# Single-residue edits to a minibinder against RNA polymerase subunit sigma-70

Target, sigma-70 from a Gammaproteobacteria bacterium (possibly one domain of the protein): MSKRRLLADDELRRHLTREITSLRRYAMSLAGSINDADDLVQGTVERVLKSGLPAEAPKAWLVRVCKNLWIDELRKRKIRNHDVYIEEGEETTQVLDFVDNPVELAVEEVERHKAIAAALDRLSEDHRIILSMVVVEGLSYAQVAESLELPVGTVMSRVARARSNLRKQLGGEIP

Starting binder, 63 residues: SRRRRRRRARRLYRRLRKKLRKRRAEDREIFGGDEDFEEELEEFEPIAEFLAEYLVMLEEADQ

Predicted starting complex, target first:
């Protein structure tokens, strides 16, 4: 079997430049913090600069590398018995710092931020990954199927379930 | 500040919505003979708005 052709080095660099902003947003939606997202983007770029990207479907491959690095990071965090799994029924609350002085409005915004973060934390990792691919990275279902190595029908049904679950986490209301 | 955050979130939402609409139209050309394109989008668009707000919140929390 012939091997996949890789992008030439200049094509690879141009692709990364075009995709870096979207990749960073994708990493942020997975990781839930800027610091973790920045680490994830850096690791993804380093891996791709070493391994290359296939000329066929380079965006799907880039997103796959990023997703796999995040899954590996989650596995490392599970070393302790008390680490929070990303599973239904367990809640992790993230407290956001205020950057300006909106004291009266700040209370309402803090509670909204907590609700949003909690809803995302309660999604299964599979649902969080696939919603981030579709909505934040803007992948087509074919690209998601390539990235996840799943039949497109499975992708479509999983996306529908992920949407339903997020609605449930938000109490049926989405901003 | 709250008004500024909402404005930034609306900008991001419009970008996500544009990509989403384009990709769903492309997927419909390939996989769909069934149609309710606007219903599918109606289910996605609030989620895109929510994620845009979340991403802006994360950026503001960085500083």
């Amino acid at each position: 079997m012939s091997k996949r052709r890789l992008l030439a080095d200049d094509e690879l660099r141009r692709h990364l430049t075009r995709e870096i902003t979207s990749l960073r947003r994708y990493a942020m939606s997975l990781a839930g913090s800027i610091n973790d997202a920045d680490d994830l983007v850096q690791g993804t770029v380093e891996r791709v600069l070493k391994s290359g990207l296939p000329a066929e479907a380079p965006k799907a491959w880039l997103v796959r590398v990023c997703k796999n690095l995040w899954i590996d990071e989650l596995r490392k965090r599970k070393i302790r018995n008390h680490d929070v799994y990303i599973e239904e029924g367990e809640e992790t609350t993230q407290v956001l710092d205020f950057v300006d002085n909106p004291v009266e409005l700040a209370v309402e915004e803090v509670e909204r931020h907590k609700a949003i973060a909690a809803a995302l934390d309660r999604l299964s990792e599979d649902h969080r990954i696939i919603l981030s691919m579709v909505v934040v990275e803007g992948l087509s279902y074919a690209q998601v199927a390539e990235s996840l190595e799943l039949p497109v029908g499975t992708v479509m049904s999983r996306v529908a379930r992920a949407r339903s679950n997020l609605r449930k986490q938000l109490g049926g209301e989405i901003p | 500040s709250r008004r500024r955050r909402r404005r930034r979130a609306r900008r991001l939402y419009r970008r996500l919505r544009k990509k989403l609409r384009k990709r769903r139209a492309e997927d419909r050309e390939i996989f769909g003979g069934d149609e309710d394109f606007e219903e599918e989008l109606e289910e996605f668009e609030p989620i895109a708005e929510f994620l845009a707000e979340y991403l802006v919140m994360l950026e503001e929390a960085d500083q």

The binder was modelled with two helices against the target. Helix 1, rich in basic residues, ran past target E109, R25 and V136 to the segment from G138 to Y141. Helix 2 covered a largely nonpolar surface that included target M28, I116, L120, V135 and L166, bordered by the positive charges of R112 and R163.

All structures and outcomes here were computed, and none was measured in a laboratory. Each candidate carried one edit and was compared with the current lead, initially the starting binder.

## Candidate 1: L12F

Binder L12, in helix 1, rested against target R25. Replacing it with phenylalanine was predicted to weaken binding greatly. No reliable bound arrangement emerged, so new contacts could not be assigned. The rigid ring may have been too bulky for the space beside the arginine.

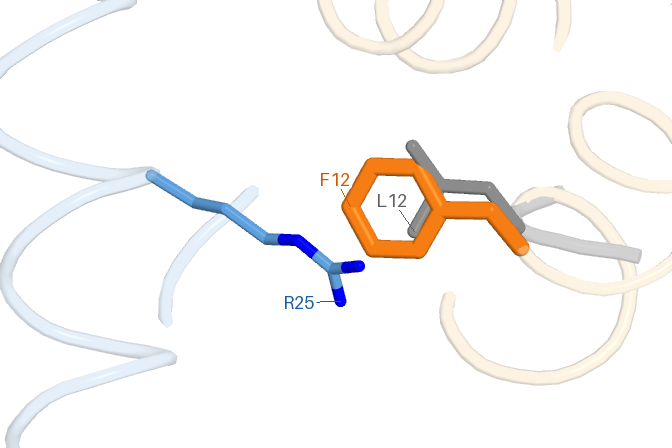
L12F beside target R25, with the old side chain in gray, the new one in orange and target residues in blue. The close-ups each come from a single predicted structure, whose polar contacts are dashed; only those that persist from model to model count as bonds in the text.

## Candidate 2: Y54M

In helix 2, binder Y54 lay on target I116, A117 and L120. With methionine there, predicted affinity was far lower, and the binder could not be placed with confidence. A slender, flexible chain probably could not cover this nonpolar patch as the broad ring had.

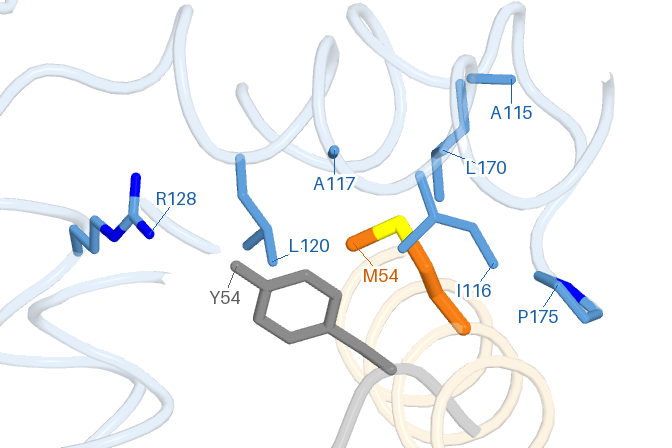
Y54M laid onto the earlier design's pose, with target residues including I116, A117 and L120.

## Candidate 3: D62V

Binder D62, near the end of helix 2, contacted target I34. The edit to valine was predicted to be severely damaging, and the geometry of the complex became uncertain. Although valine might seem a natural partner for isoleucine, it removed a charge and is less suited to a helix, either of which may have mattered.

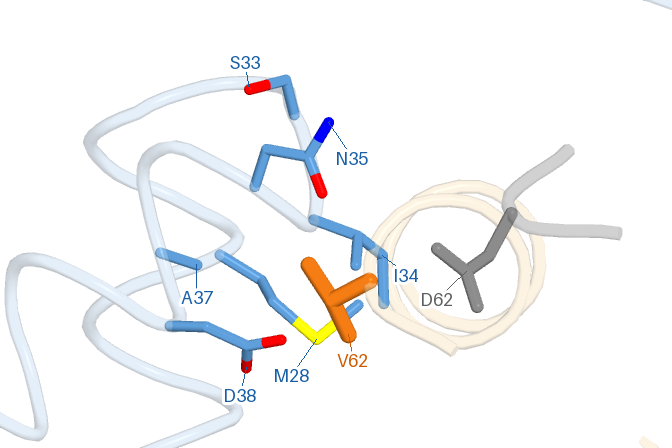
D62V superimposed on the earlier design's pose, near target M28, S33 and I34.

## Candidate 4: E53F

Binder E53, in helix 2, formed a salt bridge with target R112 and also touched I116. Phenylalanine sharply reduced predicted binding and left no dependable model of the complex. Any nonpolar contact the ring offered presumably could not replace the charge pair.

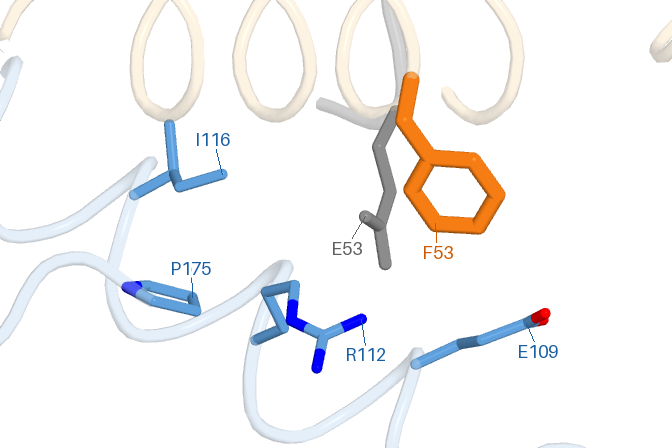
E53F with target E109, R112, I116 and P175.

## Candidate 5: L16I

Binder L16, in helix 1, sat against target V136. Its isomer isoleucine was predicted to weaken binding. The new side chain met target V135 instead, while binder K19 lost its hydrogen bond to the target V136 backbone and binder M57 lost contact with target I116. Branching nearer the backbone seems to have altered the fit, even at equal size.

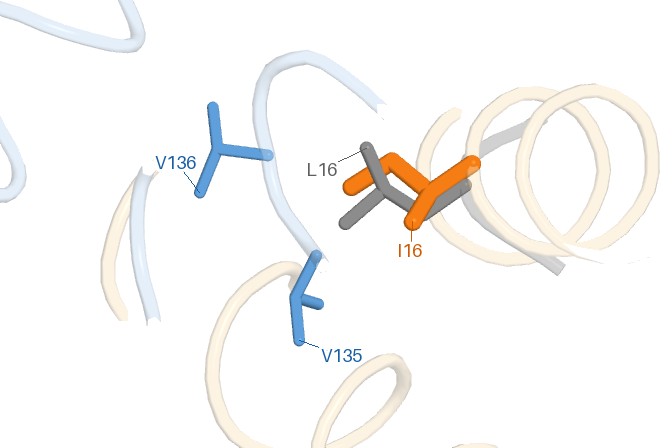
L16I beside target V135 and V136.

## Candidate 6: L16E

The same binder leucine, in contact with target V136, was changed to glutamate. Predicted affinity was much lower, and no trustworthy placement was found. The likely cost was putting a charge, which prefers water, against a nonpolar side chain.

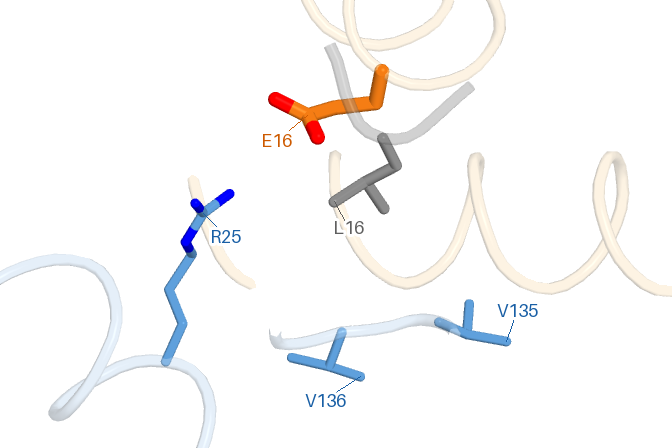
L16E with target R25, V135 and V136.

## Candidate 7: E49D

Binder E49, in helix 2, only grazed target P175. Shortening it to aspartate was predicted to be highly damaging, leaving the binding mode unresolved. So marginal a contact did not explain the result, although aspartate's weaker tendency to form helices may have contributed.

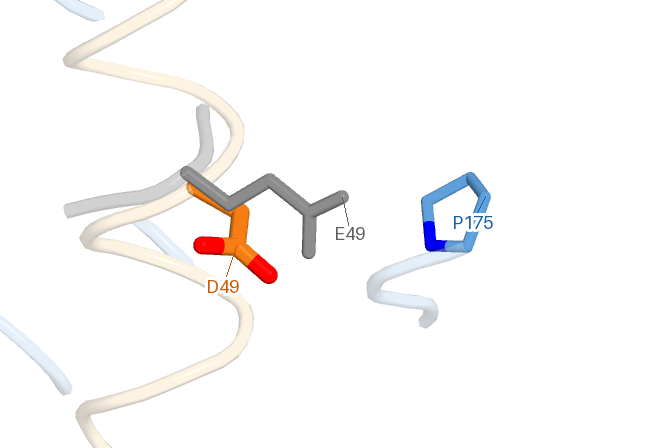
E49D near target P175.

## Candidate 8: P46E

Binder P46 lay within helix 2, against target I174. Glutamate at this position was predicted to strengthen binding, and the candidate became the current lead.

Binder E46 formed a salt bridge with target R167. Elsewhere, new contacts included binder L20 with target V134 and binder E26 with target S140. Binder K19 lost its hydrogen bond to target V136, and binder E53 and M57 no longer reached target I116. The gain plausibly came from the charge pair, from removing a proline that interrupted the helix's hydrogen bonding, or from both.

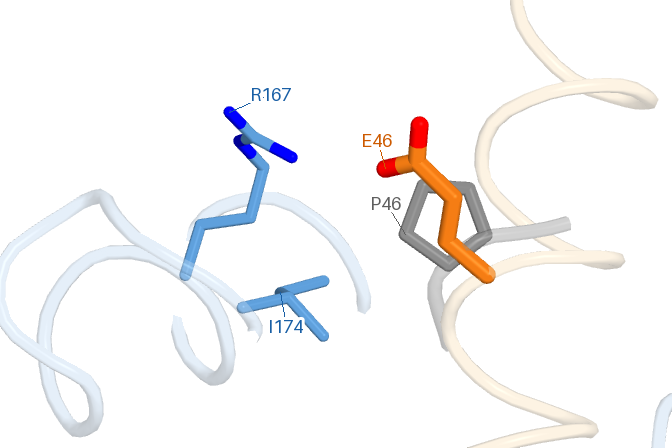
P46E with target R167 and I174.

## Candidate 9: D27Y

Binder D27, in helix 1, touched target S140 and Y141 and hydrogen-bonded to the Y141 backbone. Predicted binding was reduced when it became tyrosine. The ring still met target Y141, as binder F44 now did, but the hydrogen bond and the S140 contact were gone. Binder E59 also lost a salt bridge with target R24. A short carboxylate probably suited this exposed backbone better than a large ring.

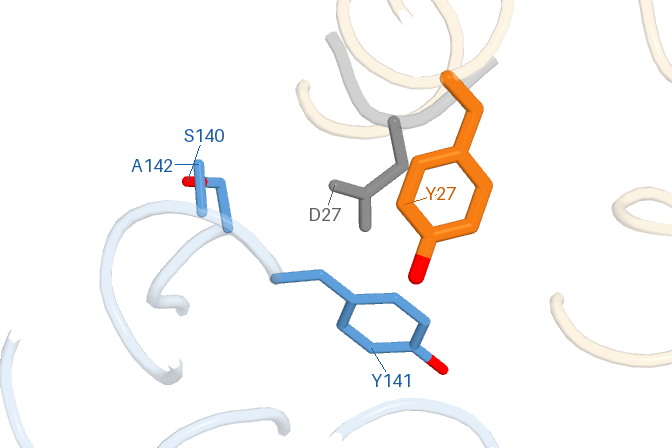
D27Y beside target S140, Y141 and A142.

## Candidate 10: E40R

In the current lead, binder E40 of helix 2 made a hydrogen bond to target Y141 and a salt bridge with target R163. Reversing its charge with arginine was predicted to weaken binding markedly. Both interactions disappeared, as did the contacts of binder L20 and E26 with target V134 and S140. The new arginine stayed against target R163, suggesting that repulsion had replaced attraction.

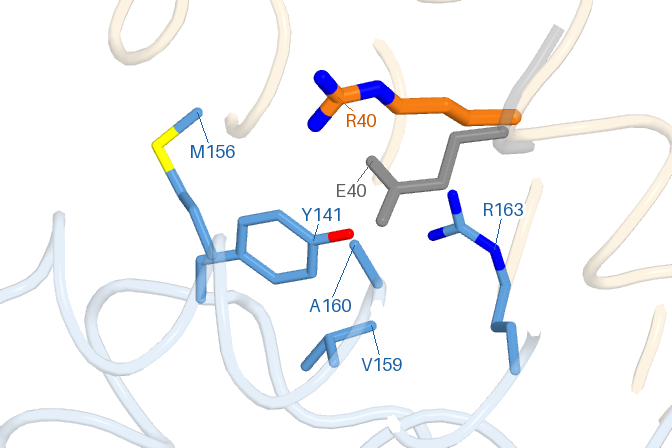
E40R with target residues including Y141, V159 and R163.

## Candidate 11: D62V

Binder D62, still touching target I34, was changed to valine, this time alongside E46. Predicted affinity was lower than that of the current lead. The binder shifted, bringing V62 against target R24, R25 and M28, with a backbone hydrogen bond to that R24. Some contacts formed elsewhere, but binder L12 and L16 came away from target R25 and V136. The new arrangement apparently did not repay the loss of helix 1 packing.

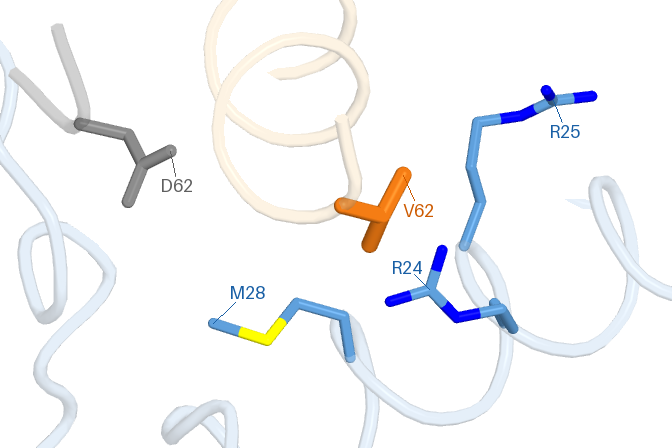
D62V with the old binder laid onto the new pose, showing target R24, R25 and M28.

## Candidate 12: L55A

Binder L55, in helix 2, nestled among target R25, M28, S29 and V136. Trimming it to alanine greatly reduced predicted binding, and no convincing complex was obtained. The leucine had bridged two parts of the target that were distant in sequence, and a methyl group probably left a gap between them.

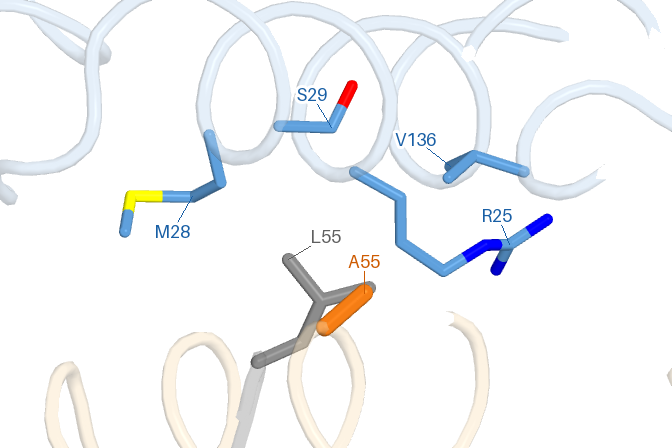
L55A among target R25, M28, S29 and V136.

## Candidate 13: E59D

Binder E59, in helix 2, formed a salt bridge with target R24 and leaned on target M28. The edit to aspartate was predicted to be very damaging. The salt bridge survived, but the M28 contact was lost, along with the packing of binder R5 and F44 against target E109 and R163. Charge alone seemed insufficient here: glutamate's extra methylene may have supplied both reach and helix stability.

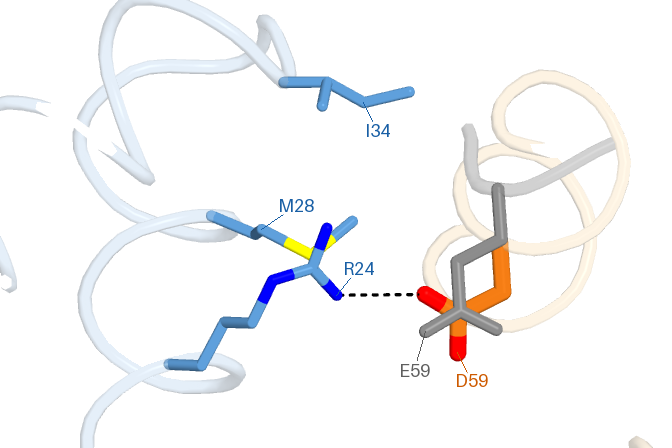
E59D with target R24, M28 and I34.

## Candidate 14: L55R

Arginine replaced binder L55 amid target R25, M28, S29 and V136. Predicted affinity fell steeply, and the binder's position could not be established. A long cation probably fitted poorly in a partly nonpolar site next to target R25. Together with L55A, this suggested a need for both sufficient bulk and hydrophobic character.

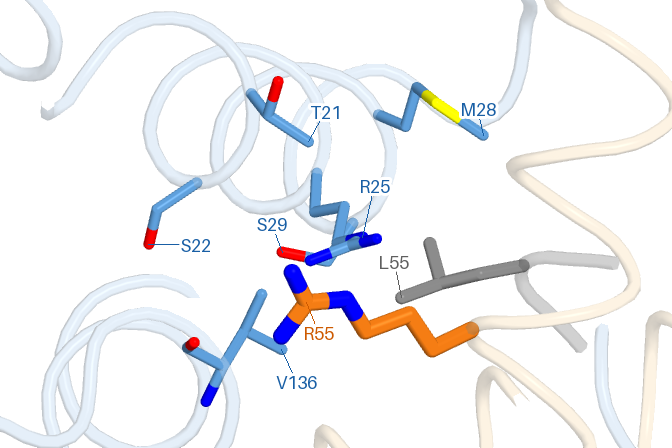
L55R overlaid on the earlier design's pose, with target residues including R25, M28, S29 and V136.

## Candidate 15: L16E

Binder L16, which still rested on target V136, was changed to glutamate in the presence of E46. The edit was again predicted to weaken binding severely, with no credible bound structure. The improvement in helix 2 apparently could not offset a charge at this nonpolar contact.

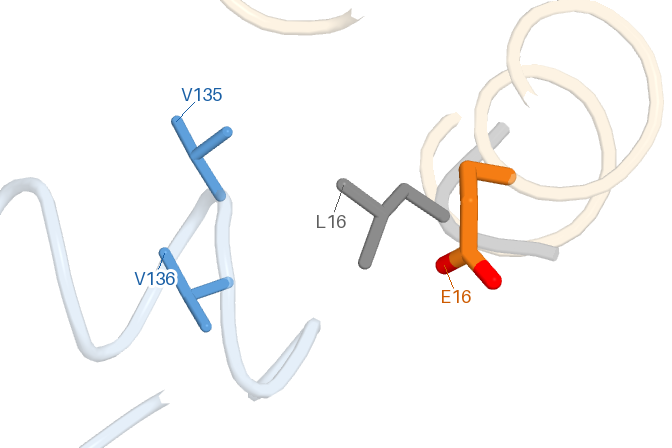
L16E next to target V135 and V136.

## Candidate 16: R23N

In the current lead, binder R23 of helix 1 hydrogen-bonded to the backbone of target V134 and touched S140. Predicted binding was improved with asparagine, and this candidate, carrying both P46E and R23N, became the current lead.

Binder N23 kept the S140 contact and bonded to the backbone of target G138. Binder E35 gained a salt bridge with target R163, and binder E43 and L51 reached target R167 and V136, respectively. Losses included a hydrogen bond from binder K19 to target S22 and the contact of binder L20 with target V134. The short, neutral amide may have fitted the target loop more easily and allowed helix 2 to settle.

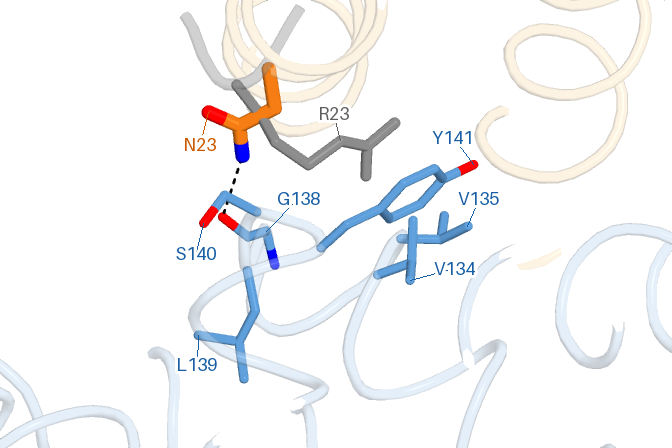
R23N with target residues including V134, G138 and S140.

## Candidate 17: M57I

Binder M57, in helix 2, lay against target H113. Isoleucine in its place was predicted to be damaging. The H113 contact persisted, and binder Y54 gained a hydrogen bond to target R128. However, binder R24 lost its hydrogen bond to target Y141, binder E35 its salt bridge with target R163, and binder E43 its packing against target R167. The local contact did not explain the outcome, which may have reflected these distant changes.

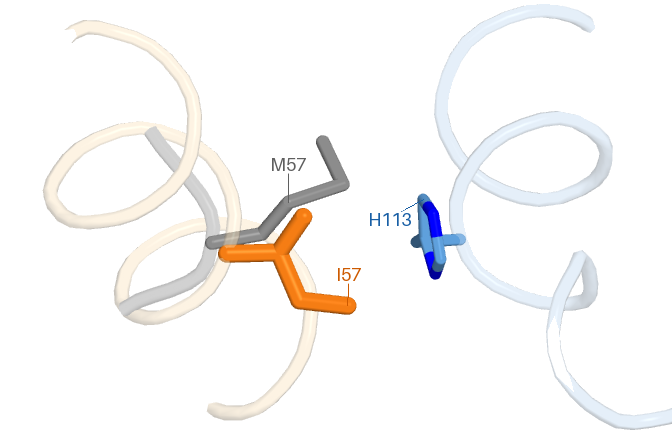
M57I beside target H113.

## Candidate 18: D27Y

Binder D27 still touched target S140 and Y141 and bonded to the Y141 backbone. When tyrosine replaced it alongside N23, predicted affinity was lower. Y27 kept only the packing with target Y141, while binder R24 lost its hold on that residue and binder F31 left target V152. Binder K19 and L20 gained contacts, apparently too weak to compensate. The backbone hydrogen bond vanished in both D27Y candidates, making its loss a plausible shared cause.

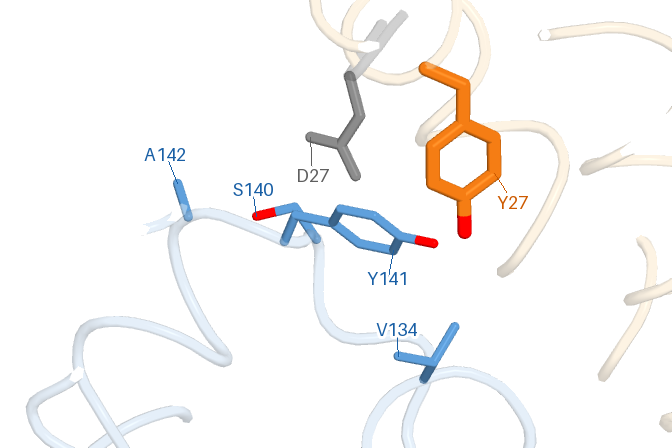
D27Y with target V134, S140, Y141 and A142.

## The final design

The best design overall carried P46E and R23N. Its predicted binding was greatly improved over the start, and its interface was modelled with confidence.

Final binder: SRRRRRRRARRLYRRLRKKLRKNRAEDREIFGGDEDFEEELEEFEEIAEFLAEYLVMLEEADQ

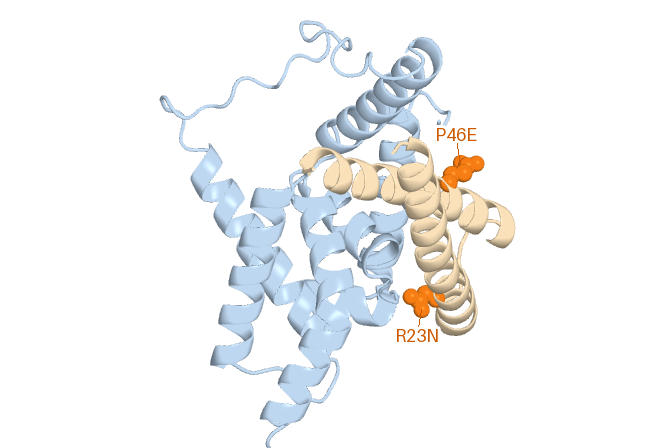
The whole final complex, with the target in pale blue, the binder in pale orange and the side chains changed by P46E and R23N as orange spheres.

## What the target wants from a binder

The predictions favored a broad hydrophobic face on helix 2, formed by binder F44, I47, F50, L51, Y54, L55 and L58. Of these, only two were edited, and the results supported an aromatic ring at 54 and leucine at 55. On helix 1, leucine was preferred at 12 and 16, against target R25 and V136.

Around this face, the models favored acidic residues opposite the target's arginines: binder E35, E40 and E43 near target R163 and R167, binder E53 at target R112, and binder E59 at target R24. Glutamate was preferred to proline at binder position 46. Its salt bridge was absent from the final interface, so its value may have lain partly in supporting the helix. At the target's G138 to Y141 segment, short polar side chains that bonded to the backbone, binder N23 and D27, fared best.

The predictions argued against charges at binder positions 16 and 55, a positive charge facing target R163, and aromatic or nonpolar replacements for binder D27, E53 and D62. Even the conservative edits L16I, M57I, E49D and E59D lowered predicted affinity, suggesting that side-chain length and branching mattered alongside charge and hydrophobicity.